# Substitutions in a minibinder against a bacterial nucleotidyl transferase domain

The target comes from a bacterial polymerase nucleotidyl transferase domain-containing protein, and the binder has 91 residues. All structures and binding outcomes here are computer predictions, not measurements.

Target sequence: MKHLNQQAIDQLVQTIVQEVDPETVILFGYHARGDARPDSDVDVMVIEQEPFSAQRSRRAEFSRLSAALREFPSALDILLYSCEEFDYWKDSPNHVVGRAQREGKVLHVRH

Starting binder: MKLVDVQLIRVRPKGSEPDDPEVIVVGVIDVEDLDDEEIRALFKANRERLRSLGYEVQKSMDIGIISEDEAEEIIEELRSRPDVRVIIIEN

This is the structural model for those sequences.
Amino acid sequence: MKHLNQQAIDQLVQTIVQEVDPETVILFGYHARGDARPDSDVDVMVIEQEPFSAQRSRRAEFSRLSAALREFPSALDILLYSCEEFDYWKDSPNHVVGRAQREGKVLHVRH
Amino acid sequence: MKLVDVQLIRVRPKGSEPDDPEVIVVGVIDVEDLDDEEIRALFKANRERLRSLGYEVQKSMDIGIISEDEAEEIIEELRSRPDVRVIIIEN
């Protein structure tokens, strides 16, 4: 049974920042609310300034982040959004972005 | 043009060896008449089903809503890689 501790969170954030230099990283879902089981997926939203495109695809980023985070002890569910996409959905009551905005724990903000 | 929502899931089969091919599951959901919460619930159900079949779920990432043709292109590109095994789940 694995517990998500602060050292693991710090390493997760450091790795994401090194790989993609995001504007914001938000922990959401059960771990952010404090009602996670130890085996719950770790839900992380990564918000990046530049839109995705043919030259910067989510698929390529999945491969890169997945390889860099292979040592992370829990299952990760990673959601990638651009700032424009996040701003569009952030006030929606029925969208995961809106829930992350209201209930999430901000792990990182770009300087 | 038909739109789908796509999630990529990296899994490890039970009993796999370190040099076995990488296993990528492509979850594809027809988004007609579904809201975001329902789509995310279906993606979560897919991951739980994989666990019940003996897979260790390692990472997942939502690609987002794309055309069916774009989803097919992603699948074919993954299948073209000699060190990757592709599994498709459609809902």

The binder's third strand pairs with the target's L76 and I78 through backbone hydrogen bonds. Its first helix reaches target H95, V96 and R99 and offers arginines to target D41 and D77. Its first strand and second helix meet the target helix bearing R59, F62 and S66. Each round modifies the baseline, the best design so far.

## Round 1: E37L+D62P+L78Y

Binder E37 forms a salt bridge with target R99, D62 lies against target L79 near the like-charged D77, and L78 grazes target R59. Predicted binding after these substitutions is greatly improved, and they become the baseline.

L37 nestles against target N94, H95 and V96, P62 keeps the L79 contact without the charge, and Y78 leans on target R59. Better packing and less repulsion may both help, but no substitution is isolated.

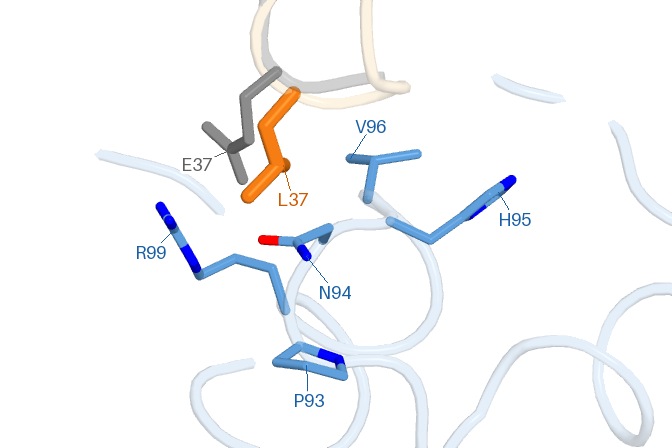
E37L beside target N94, H95, V96 and R99, with the old side chain gray, the new one orange and target residues blue. Only one of the repeated predictions is pictured each time, with dashes for its possible hydrogen bonds; a bond that most other predictions lack is treated as absent in the text.

## Round 2: L37F

Binder L37, in the first helix, touches target N94, H95 and V96. The predicted call on L37F is little effect on binding, so leucine stays.

The ring keeps those partners and adds target R99. Leucine apparently covers this patch well enough.

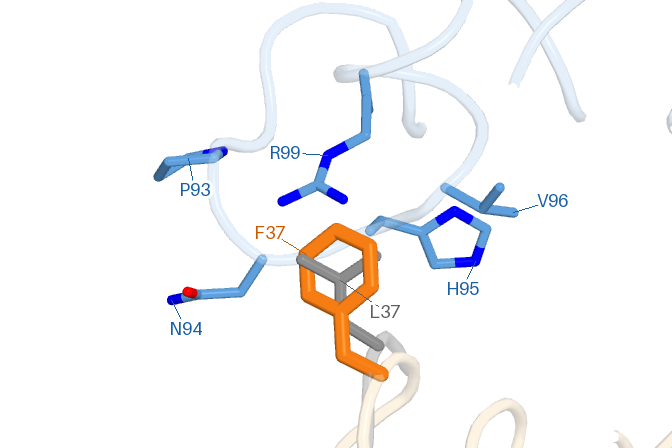
L37F with target P93 to V96 and R99.

## Round 3: L8F+R47I

Binder L8 rests on target R59 and F62, while R47 forms salt bridges with target D41 and D77. With this pair, the binder ends up binding far worse in the model, and neither is kept.

F8 retains its partners, but I47 only brushes D41. The lost bridges may contribute, although binder R40 and K44 form others, and the ring could also be responsible.

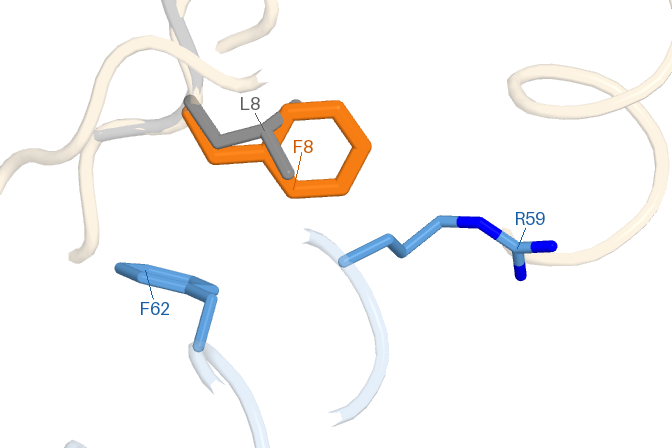
L8F with target R59 and F62.

## Round 4: R47I+Y78I

Binder R47 bridges target D41 and D77, and Y78, in the second helix, lies along target R59. The modelled interface after this pair is much less stable, so the baseline stands.

Both isoleucines scarcely reach the target, and binder I74 also loses R59. Thinner contact at two sites is a plausible cause, with each share unknown.

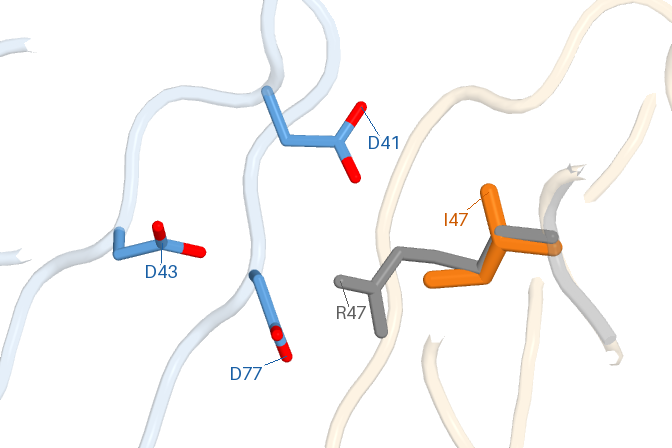
R47I with target D41, D43 and D77.

## Round 5: D36H+S60Y+E77R

Binder D36 touches target H95 and hydrogen-bonds to the V96 backbone. S60 pairs with the target strand and bonds to its D77, while E77 bridges target R59. When these substitutions enter the binder, predicted affinity falls sharply, and all are dropped.

The variant has no reliable placement, so its contacts cannot be read. Tyrosine might crowd the strand pairing, or arginine might repel R59.

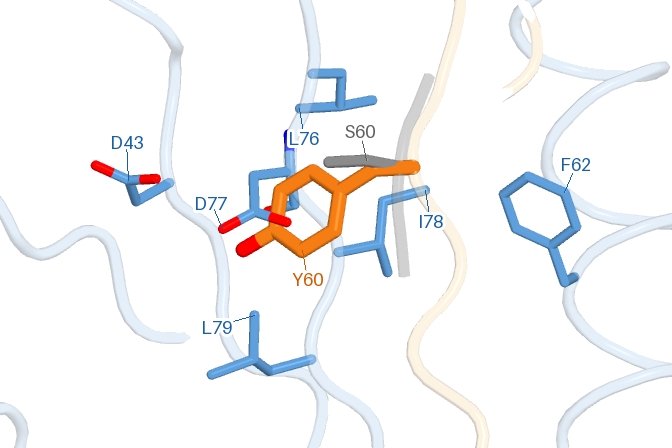
S60Y, with the variant overlaid on the earlier design's pose, beside target D43, F62 and L76 to L79.

## Round 6: V57I

Binder V57, in the third strand, touches target A75. Predicted binding after V57I is essentially unchanged, and valine remains.

Isoleucine meets the same alanine, so its extra carbon seems to add little.

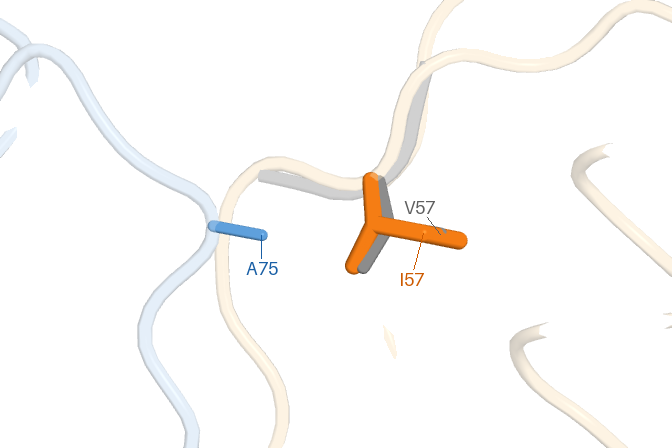
V57I with target A75.

## Round 7: R10K+R40H

Binder R10 hydrogen-bonds to target S66 but sits near the positive target R70, and R40 contacts target V96. The predicted call is that this pair enhances binding, making it the new baseline.

K10 only skims target F62 and S66, while H40 keeps V96. Eased repulsion from R70 is possible, but the contacts explain little and neither substitution is tested alone.

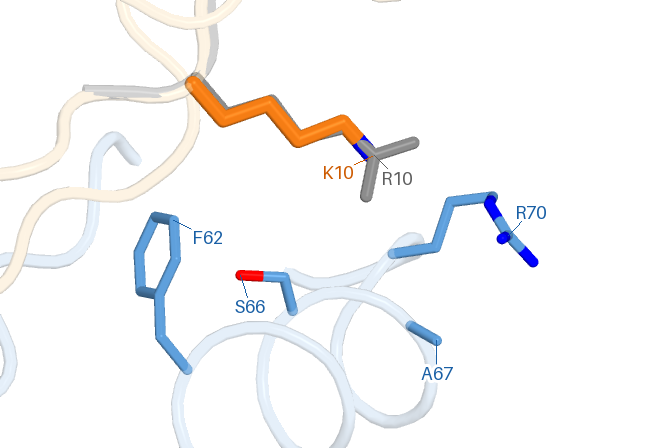
R10K with target F62, S66, A67 and R70.

## Round 8: M61W+P62V

In the pairing strand, binder M61 lies among target R58, F62, I78 and L80, and P62 touches target L79. With this pair, the binder is expected to bind far worse, and both are discarded.

W61 trades R58 and L80 for target S66, V62 keeps L79, and several surrounding contacts vanish. The indole may be too bulky, though valine's part is unresolved.

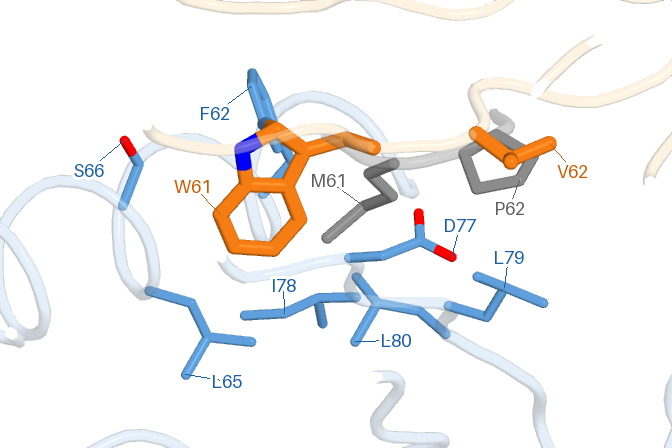
M61W+P62V with target F62, L65, S66 and D77 to L80.

## Round 9: L8F

Binder L8, in the first strand, contacts target R59 and F62. The computed interface after L8F alone is less stable, so leucine stays.

F8 has the same neighbors, but binder I63 loses target R58. The larger ring may disturb nearby packing, and probably accounts for some of round 3's decline.

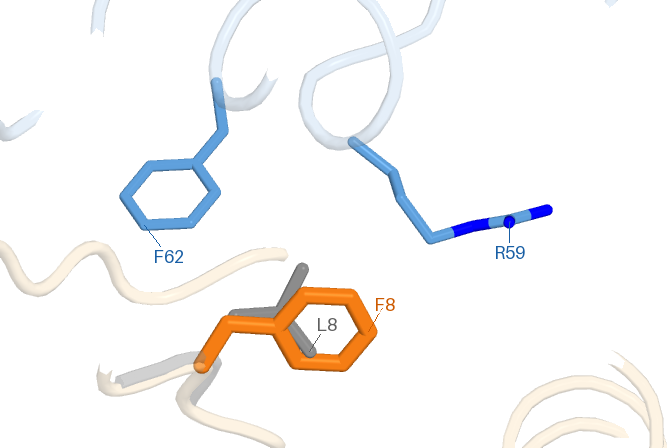
L8F with target R59 and F62.

## Round 10: P62N

Binder P62 sits against target L79. When asparagine replaces it, predicted affinity holds, and proline is retained.

N62 keeps L79 and hydrogen-bonds to the backbone of target I78 and L80, while binder V57 loses target A75. The new bonds may merely repay the cost of shedding water.

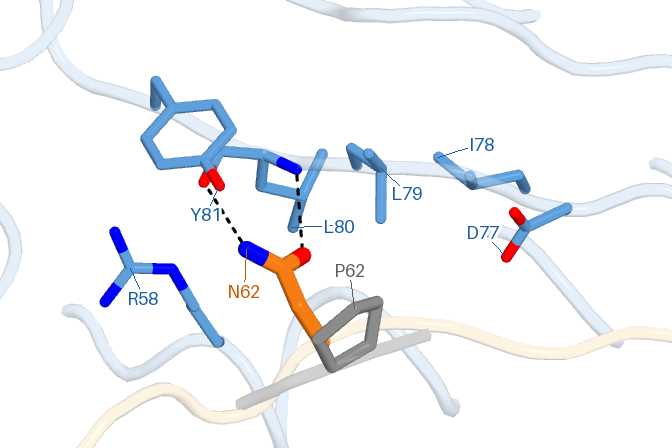
P62N with target R58 and D77 to Y81.

## Round 11: K59L

Binder K59, in the pairing strand, touches target F62, S66, L69 and L76 and hydrogen-bonds to the L69 backbone. Predicted binding after K59L is improved, and it joins the baseline.

Leucine gives up L69 but gains target L65 and I78, and binder I24 now reaches target F62. This largely nonpolar pocket probably suits a compact hydrocarbon better than a charged amine.

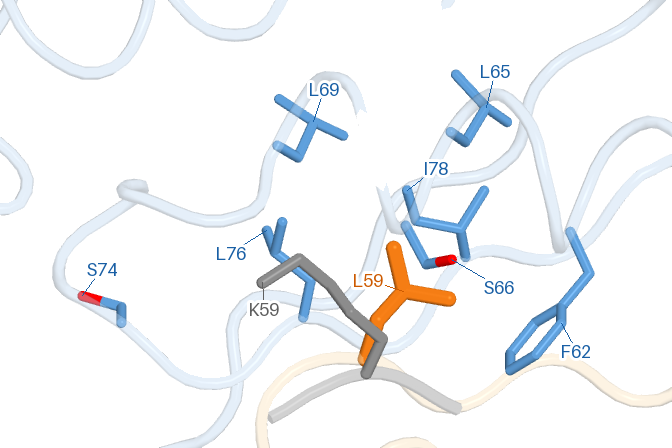
K59L with target F62, L65, S66, L69, L76 and I78.

## Round 12: M61I

Binder M61 now touches target F62, I78 and L80. The predicted call on M61I is no real change in binding, so methionine remains.

Isoleucine meets the same residues, suggesting that either medium-sized nonpolar side chain fits.

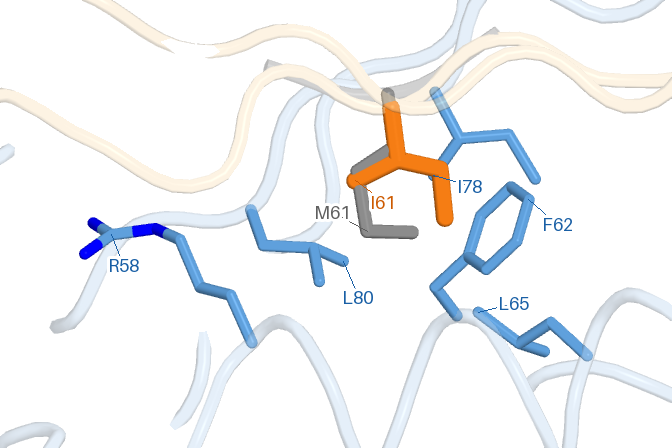
M61I with target R58, F62, L65, I78 and L80.

## Round 13: I74L

Binder I74, in the second helix, rests against target R59. As for I74L, the binder ends up binding about as well in the model, and isoleucine stays.

Leucine preserves the contact, so branching seems unimportant here.

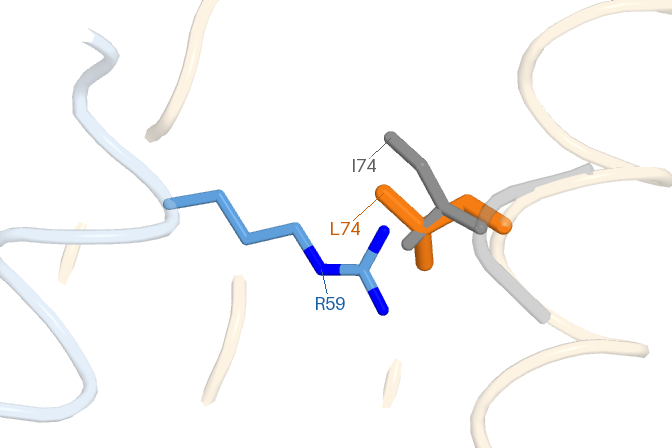
I74L with target R59.

## Round 14: E77Q

Binder E77 forms a salt bridge with target R59. The modelled interface after E77Q is about as stable as before, leaving the baseline in place.

Glutamine lies against R59 and hydrogen-bonds to it, so a neutral polar partner appears sufficient.

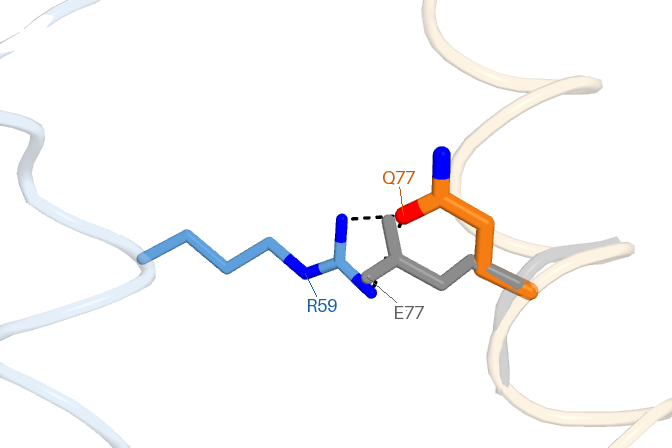
E77Q with target R59.

## Round 15: L37F

Binder L37 now contacts target N94, H95, V96 and R99, with a backbone hydrogen bond to N94. When phenylalanine enters this baseline, predicted affinity holds, and leucine is kept.

F37 gains target P93 but loses V96, and the backbone bonds to N94 disappear. The ring seems to exchange contacts without net benefit.

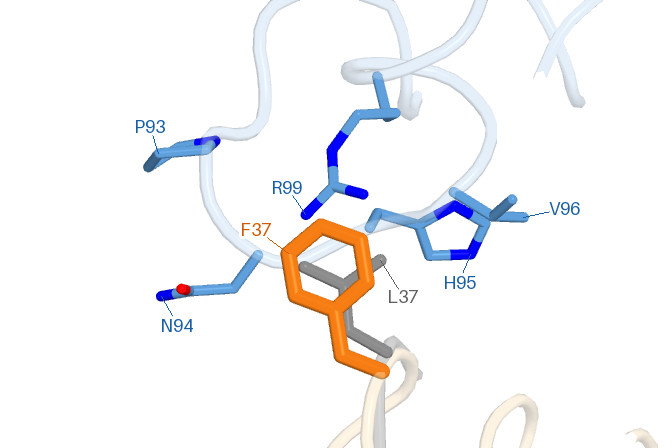
L37F with target P93 to V96 and R99.

## Round 16: R47K

Binder R47 bridges target D41 and D77. Predicted binding after R47K is about unchanged, so arginine remains.

Lysine maintains both salt bridges, which likely makes the two interchangeable here.

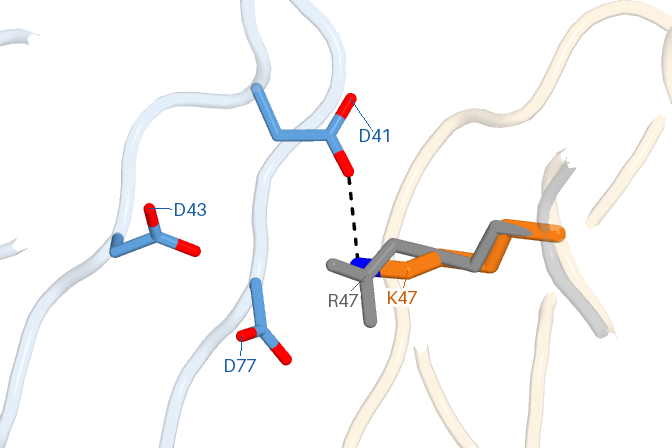
R47K with target D41, D43 and D77.

## Round 17: R47I+R51M+I74T

Binder R47 bridges target D41 and D77, R51 also bridges D41, and I74 touches target R59. The predicted call is that this trio does little to binding, and it is not adopted.

I47 now settles against both aspartates, M51 grazes target D39 and A75, and T74 keeps R59. Binder K44 bridges target D41 and D43, perhaps compensating. R47 is therefore not always required, and its loss alone may not explain rounds 3 and 4.

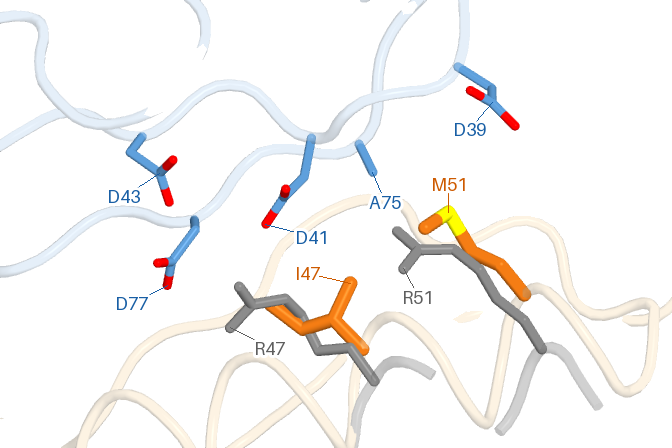
R47I+R51M with target D39, D41, D43, A75 and D77.

## The best design

The round 11 design is best overall, carrying R10K+E37L+R40H+K59L+D62P+L78Y. It is predicted to bind far better than the start, with a confidently modelled interface, although binder K10 sits near the like-charged target R70.

Final binder: MKLVDVQLIKVRPKGSEPDDPEVIVVGVIDVEDLDDLEIHALFKANRERLRSLGYEVQLSMPIGIISEDEAEEIIEEYRSRPDVRVIIIEN

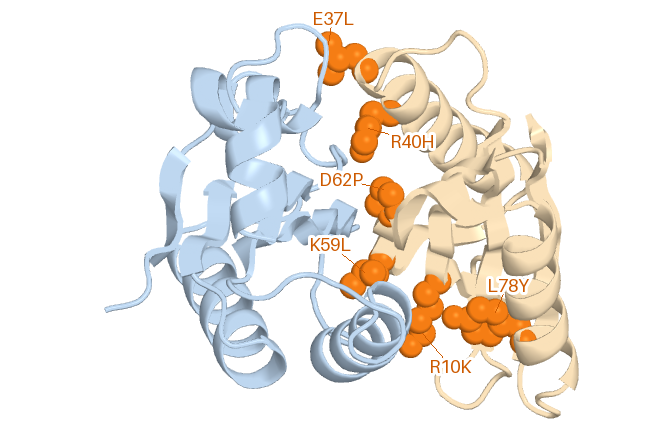
The final complex, with the target pale blue, the binder pale orange and side chains differing from the start as orange spheres.

## What this target wants

The predictions favor strand pairing from binder positions 58 and 60 to target L76 and I78, flanked by medium-sized nonpolar side chains. Leucine at 59, against target F62, L65 and I78, is the only gain isolated to one substitution. Methionine or isoleucine suits 61, and proline or asparagine suits 62.

Binder position 37 accepts leucine or phenylalanine against target N94 and H95. Target R59 is served by tyrosine at 78, isoleucine or leucine at 74, and glutamate or glutamine at 77. Near target D41 and D77, the favored designs keep a positive side chain, usually arginine or lysine at 47, though K44 may stand in. K10 and H40 are supported only as a pair.

The predictions argue against phenylalanine at binder position 8. Tryptophan at 61, isoleucine at 78 and the D36H+S60Y+E77R set also warrant caution, though each was tried only in combination.